# Nanobody variants against a Bacteroidota four-helix bundle protein

The target was a four-helix bundle protein from Bacteroidota, possibly one domain of a longer chain. Its site comprised two charge-rich helical stretches and an adjoining loop.

Target sequence: MINFENNPLLQKTVQFSLDIIEYCELLDEKRKFVISNQLLRSATSIGANAFEAQNPHSRKDFINKIKIAAKEVEETKYWLFLCKHATSYPFNDKLELQITEIGKIIYKILSTSLSKDNPNNI

Starting nanobody: ELQLVESGGGLVQAGGSLTVSCAASGRTISTLEMGWSRQAPGKERELVAVIRDIDSKIYADTVKGRFTISRDNAKNTLYLQMNSLKPEDTAMYYCAASRRSGGVYDYWGQGTQVTVSG

Predicted structure:
């Protein structure tokens, strides 16, 4: 059972994924199929990896899942940047606000996790 | 047809507070995604706050903790409470609404000027 109570990362990534699904439906209506597919995959993978990180096999597995989510954040930012600046593309700037907030949460988790692995921060 | 009219702008001292309002007519706003954007002279328009339903709110980092978006469904009005204002907050503030969830902002007001001095 997924427990979203008191888990802001899961709550925000689920909401972002749902908003991306709606946005990608708009892109498909505008026949922007290739970029729509790429954006959908990367954006929803953020939440999927965050969800998998809730039941890790080890601390190393946890950190790896969060690193993958961080990679997907950066890829999603790139697709959103293209959507924002492509002449024929509709765009909603809230998606950039959402990915920025999610990215900050993910990198904070990584920073905390890596600090515990390197207690002397050498 | 949804029409949006902003009001409440003005001159305010740095560190001060101001509330801008967006009166909506032609359609109820209770289920619409709405937001506040601002544009300073020579700058690109910046989305600063979004409200999607009663409790779902999103803020730009530049205003988080200082600005609060809210909606009064009985008055069909959107608000932006701005606290701890800085000269960098000086801009024309626009109310916007989306025709569909997850879509672009299709409806825009004419804006209200906020000027922060000091």

All structures and binding effects described here were computed, not measured. Numbering is sequential along each chain, and residues belong to the nanobody unless assigned to the target.

The site spanned parts of target Gln11 to Glu29, a largely acidic surface, and target Pro90 to Lys104. Each round was compared with the best design so far, called the reference.

## Round 1: E33N/D55G

Glu33 in CDR1 had formed a salt bridge with target Lys94 and a hydrogen bond with target Asn92; Asp55 in CDR2 had no stable contact. With E33N/D55G, the reference was predicted to remain by far the better binder. No reliable pose emerged, plausibly because neutral asparagine could not replace the charge pair.

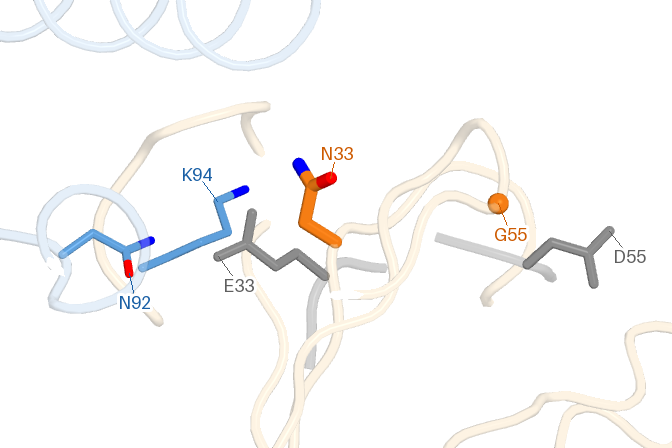
E33N/D55G near target Asn92 and Lys94, with old side chains gray, new ones orange and target residues blue. Dashes in these pictures mark polar contacts in a single prediction; some don't hold up in repeat predictions, and the text doesn't count them.

## Round 2: E33Y/V50L/R52Q

Glu33 and CDR2 residue Val50 had rested against target Lys94, while Arg52 paired with target Asp19. The predicted consequence of E33Y/V50L/R52Q was greatly weakened binding. The variant could not be placed with confidence, perhaps because charge pairing was lost on both sides of the site.

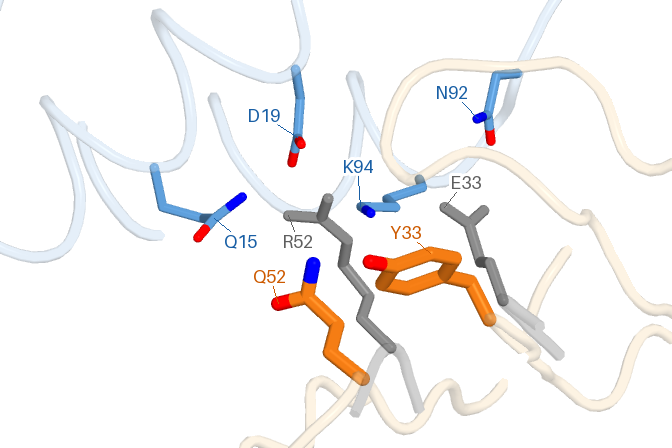
R52Q and E33Y with target Gln15, Asp19, Asn92 and Lys94.

## Round 3: T31S/S56Y/G102S

Thr31 (CDR1) and Ser56 (CDR2) had lacked lasting contacts, and Gly102 (CDR3) only grazed target Glu22, Tyr23 and Lys94. Compared with the reference, T31S/S56Y/G102S produced tighter modelled binding and was carried forward. Tyr56 lay against target Gln15 and hydrogen-bonded to target Asp19, Ser102 brushed target Leu26, and Ser31 stayed free. Tyrosine's longer reach was a likely contributor, though it was not tested alone.

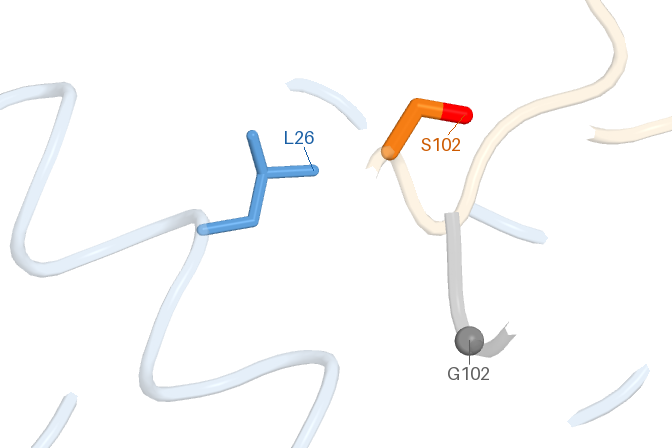
G102S beside target Leu26, with the old binder overlaid on the new pose.

## Round 4: E33F/I54M

Glu33 had engaged target Asn92 and Lys94, whereas Ile54 in CDR2 had no regular partner. Introducing E33F/I54M was predicted to lower binding sharply. No dependable pose was found; phenylalanine probably could not substitute for the polar interactions of a carboxylate.

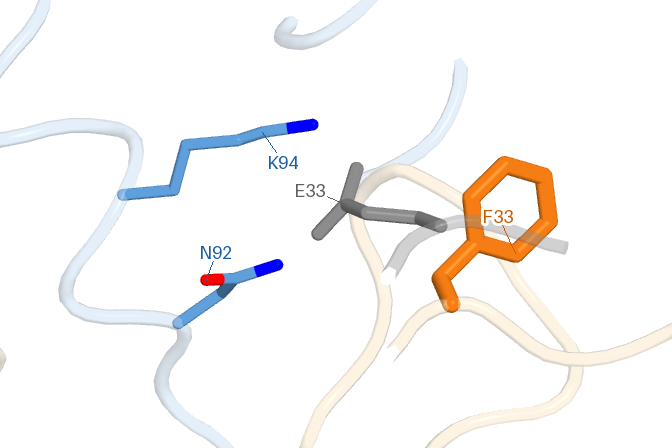
E33F with target Asn92 and Lys94.

## Round 5: L32Y/Y56S

Leu32 in CDR1 had made no persistent contact, while Tyr56 met target Gln15 and Asp19. The L32Y/Y56S variant was expected to bind far less tightly than the reference. Neither new residue engaged the target, and Glu33 lost its hydrogen bond to target Asn92, although Arg52 now touched target Gln15. This supported a role for Tyr56, but Tyr32 might also have disturbed CDR1.

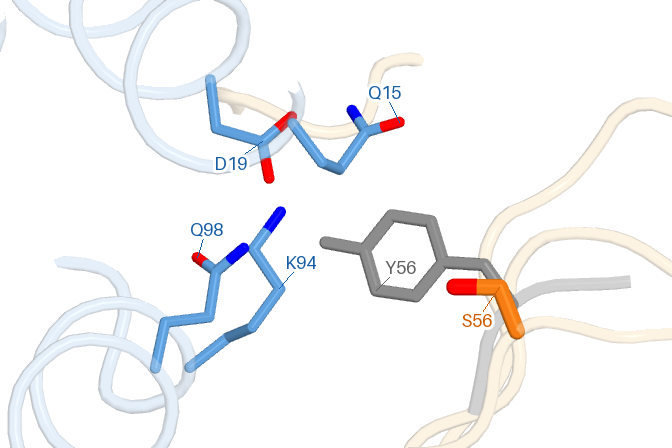
Y56S with target Gln15, Asp19, Lys94 and Gln98.

## Round 6: E33N/S102A

Glu33 had bonded to target Asn92 and Lys94, and Ser102 lightly touched target Leu26. E33N/S102A made for a much worse predicted binder, with no trustworthy pose. Asn33 had now fared poorly alongside different companion changes, pointing to the missing charge.

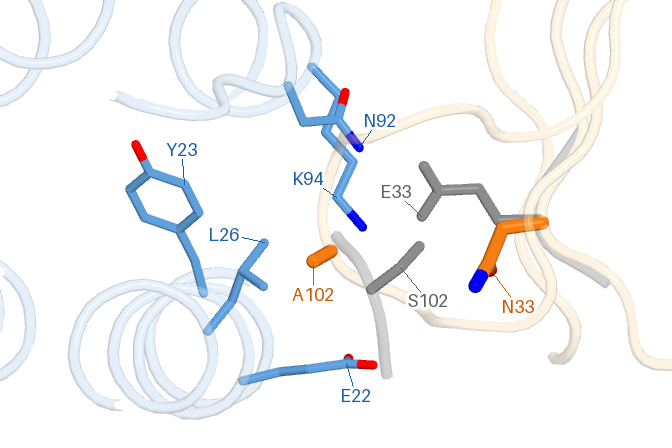
S102A and E33N overlaid on the earlier pose, with target Glu22, Tyr23, Leu26, Asn92 and Lys94.

## Round 7: E33W/R52K

Glu33 and Arg52 had formed salt bridges with target Lys94 and Asp19, respectively. With E33W/R52K, the reference stayed far ahead in computed binding. The variant's placement was uncertain. Lysine preserved the charge at position 52, making the bulky, neutral Trp33 the likelier cause.

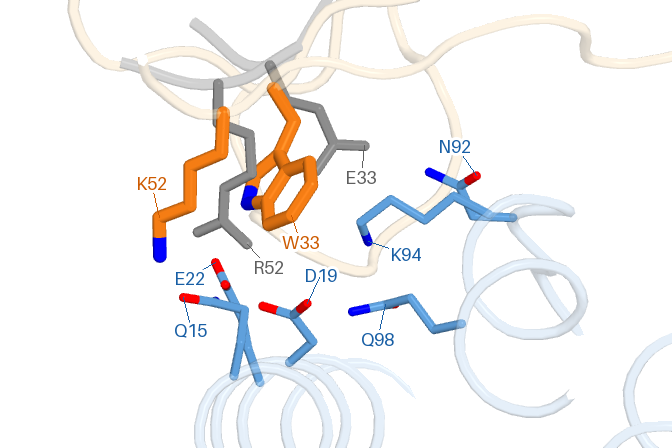
E33W/R52K among target residues including Asp19, Asn92 and Lys94.

## Round 8: I54V/G103H

Ile54 had no settled contact, and Gly103 in CDR3 bonded through its backbone to target Asn92. The modelled consequence of I54V/G103H was strengthened binding, and the variant became the reference. His103 kept that bond, leaned on target Leu26 and hydrogen-bonded to the backbone of target Glu22. Arg100 gained a salt bridge with target Glu25, while Val54 remained unengaged. Histidine plausibly helped by linking the target's loop and helix.

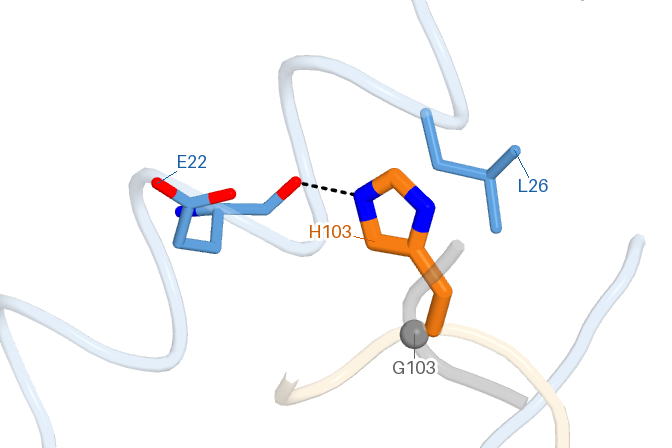
G103H with target Glu22 and Leu26.

## Round 9: E33G/Y56S/R100Y

Glu33 had held target Asn92 and Lys94, Tyr56 contacted target Gln15, Asp19, Lys94 and Gln98, and Arg100 in CDR3 paired with target Glu22 and Glu25. Relative to the reference, E33G/Y56S/R100Y produced far looser predicted binding. No credible pose remained, probably because every CDR lost an interacting side chain.

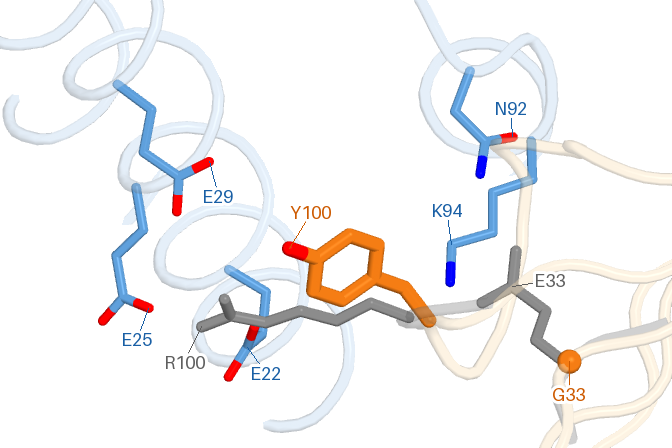
R100Y and E33G overlaid on the earlier pose, with target Glu22, Glu25, Glu29, Asn92 and Lys94.

## Round 10: Y59K/S101R

Tyr59 (CDR2) had only skimmed target Leu97, as Ser101 (CDR3) had target Glu22. Introducing Y59K/S101R was computed to lower binding greatly. Lys59 found no partner, and Arg101 paired with target Asp93. Val50 lost contact with target Lys94, and Arg100 its bridge to target Glu25, suggesting that the new pairing came at the expense of the existing fit.

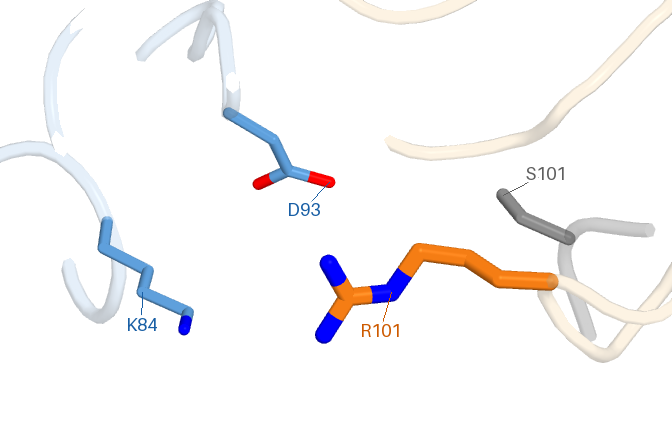
S101R with target Lys84 and Asp93, the old binder overlaid on the new pose.

## Round 11: K57N/V104P

Lys57 in CDR2 had no consistent contact, and Val104 in CDR3 sat against target Pro90. The K57N/V104P variant was expected to bind more tightly than the reference and replaced it. Pro104 retained that packing, and Asn57 stayed free. Val54 reached target Gln15, and Ser101 hydrogen-bonded to target Lys94. Tyr56 gained target Lys12 but gave up its bonds to target Asp19 and Lys94. Proline may have stiffened CDR3, but contacts at the changed positions did not explain the gain.

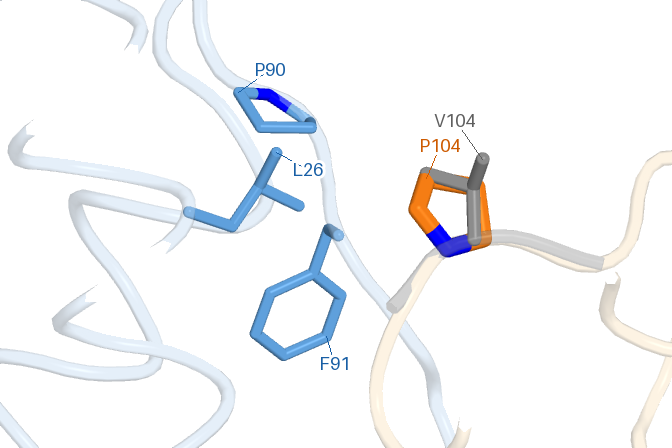
V104P with target Leu26, Pro90 and Phe91.

## Round 12: E33Y/V50W

Glu33 and Val50 had both met target Lys94, with Glu33 also bonding to target Asn92. E33Y/V50W made for a far worse modelled binder. Trp50 still touched the lysine, but Tyr33 was disengaged, and CDR2 lost some packing against target Lys12 and Gln15. New backbone hydrogen bonds from Ser101 and Ser102 apparently could not compensate.

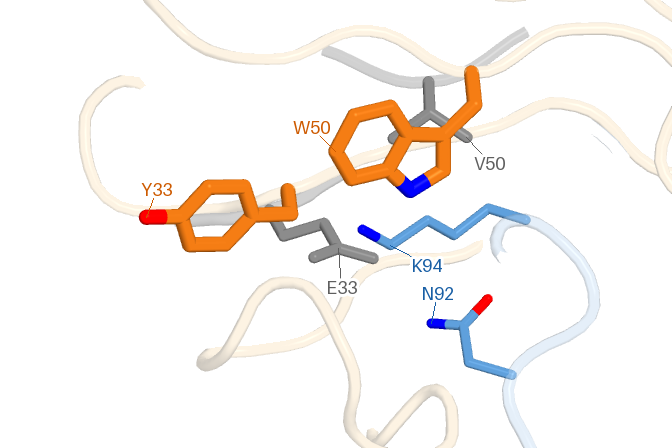
E33Y/V50W with target Asn92 and Lys94.

## Round 13: E33N/R52E/S102G

Glu33 had paired with target Lys94, and Arg52 with target Asp19. Ser102 by now nestled against target Glu22 and Tyr23 and hydrogen-bonded to target Lys94 and the backbone of target Asp19. With E33N/R52E/S102G, the reference was predicted to remain the better binder. Asn33 made no stable contact, and Gly102 only glancing ones. Glu52 sat near the like-charged target Asp19 but bridged to target Lys94, which may explain why the loss was smaller than in other Glu33 variants.

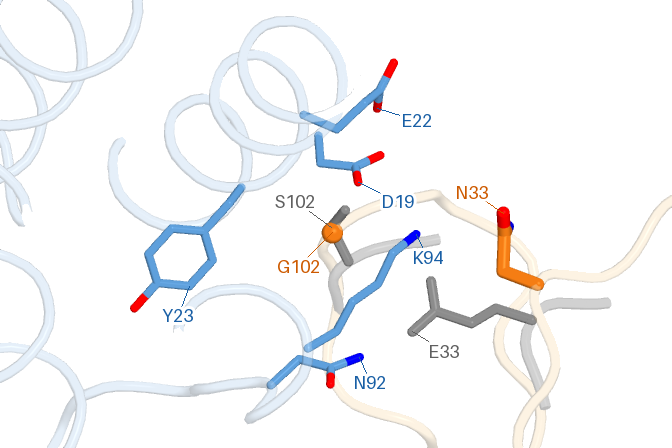
S102G and E33N with target Asp19, Glu22, Tyr23, Asn92 and Lys94.

## Round 14: E33G/Y56L/Y105N

Glu33 had engaged target Asn92 and Lys94, Tyr56 lay on target Lys12 and Gln15, and Tyr105 in CDR3 on target Asn92. The computed consequence of E33G/Y56L/Y105N was severely weakened binding. The pose was unresolved, plausibly reflecting the joint loss of charge and aromatic packing.

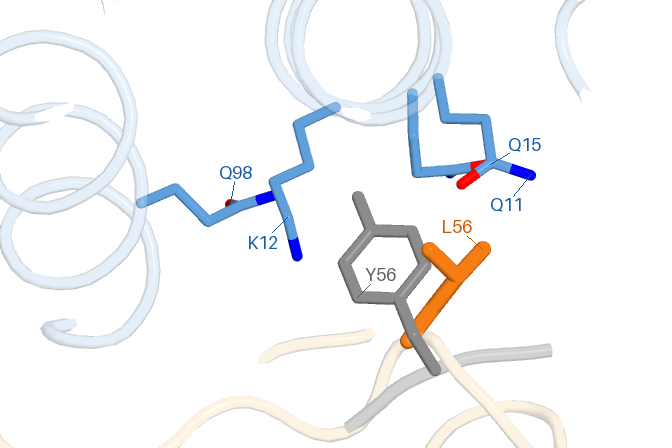
Y56L overlaid on the earlier pose, with target Gln11, Lys12, Gln15 and Gln98.

## Round 15: R100L/S101R/S102G

Arg100 had paired with target Glu22, both serines bonded to target Lys94, and Ser102 also met target Asp19, Glu22 and Tyr23. Against the reference, R100L/S101R/S102G produced much looser predicted binding. Leu100 and Gly102 made only faint contact. Arg101 bonded to target Gln15 and Asp19 and lay along target Leu18 and Glu22, but this seemingly did not offset the lost interactions.

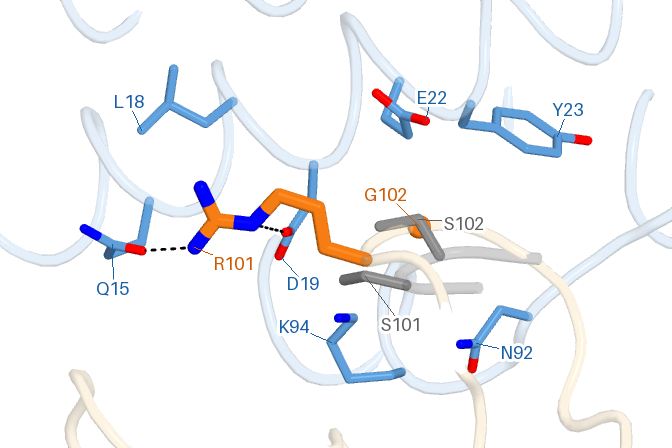
S102G and S101R among target residues including Gln15, Asp19, Glu22 and Lys94.

## Round 16: R100K/S102R

Arg100 had bridged to target Glu22, and Ser102 fitted among target Asp19, Glu22, Tyr23 and Lys94. Introducing R100K/S102R was predicted to lower binding. Lys100 had no steady partner, while Arg102 rested on target Glu22 and Leu26 and paired with target Glu25 and Glu29. Arginine was possibly too large for the serine's niche, although either change could have been responsible.

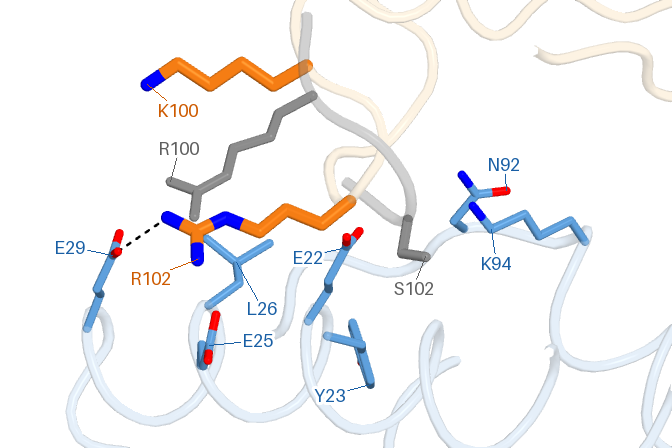
R100K/S102R among target residues including Glu22, Glu25, Leu26 and Glu29.

## Overall result and design guidance

The best design came from round 11, carried T31S/I54V/S56Y/K57N/G102S/G103H/V104P, and was predicted to bind far better than the start.

Final sequence: ELQLVESGGGLVQAGGSLTVSCAASGRTISSLEMGWSRQAPGKERELVAVIRDVDYNIYADTVKGRFTISRDNAKNTLYLQMNSLKPEDTAMYYCAASRRSSHPYDYWGQGTQVTVSG

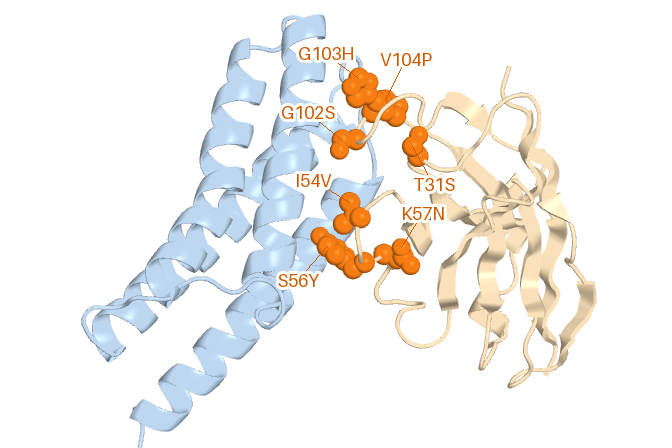
The final complex, with the target pale blue, the binder pale orange and side chains differing from the start as orange spheres.

The predictions favored a binder organized around target Lys94, with acidic Glu33 pairing with it, aliphatic Val50 and Ile58 against it, and small, polar Ser101 and Ser102 hydrogen-bonding to it. Along the acidic helix, they favored arginines at 52 and 100 opposite target Asp19 and Glu22, tyrosine at 56 and histidine at 103. Pro104 and Tyr105 covered the target loop. The framework, never varied, added Leu47 packing and salt bridges from Asp61 and Lys64 to target Lys104 and Glu101, respectively.

The predictions disfavored every variant that replaced Glu33, Arg52, Tyr56 or Arg100, or put arginine at 101 or 102, even when new salt bridges formed. Because changes always came in groups, these preferences remain inferences, with retention of Glu33 the most often supported.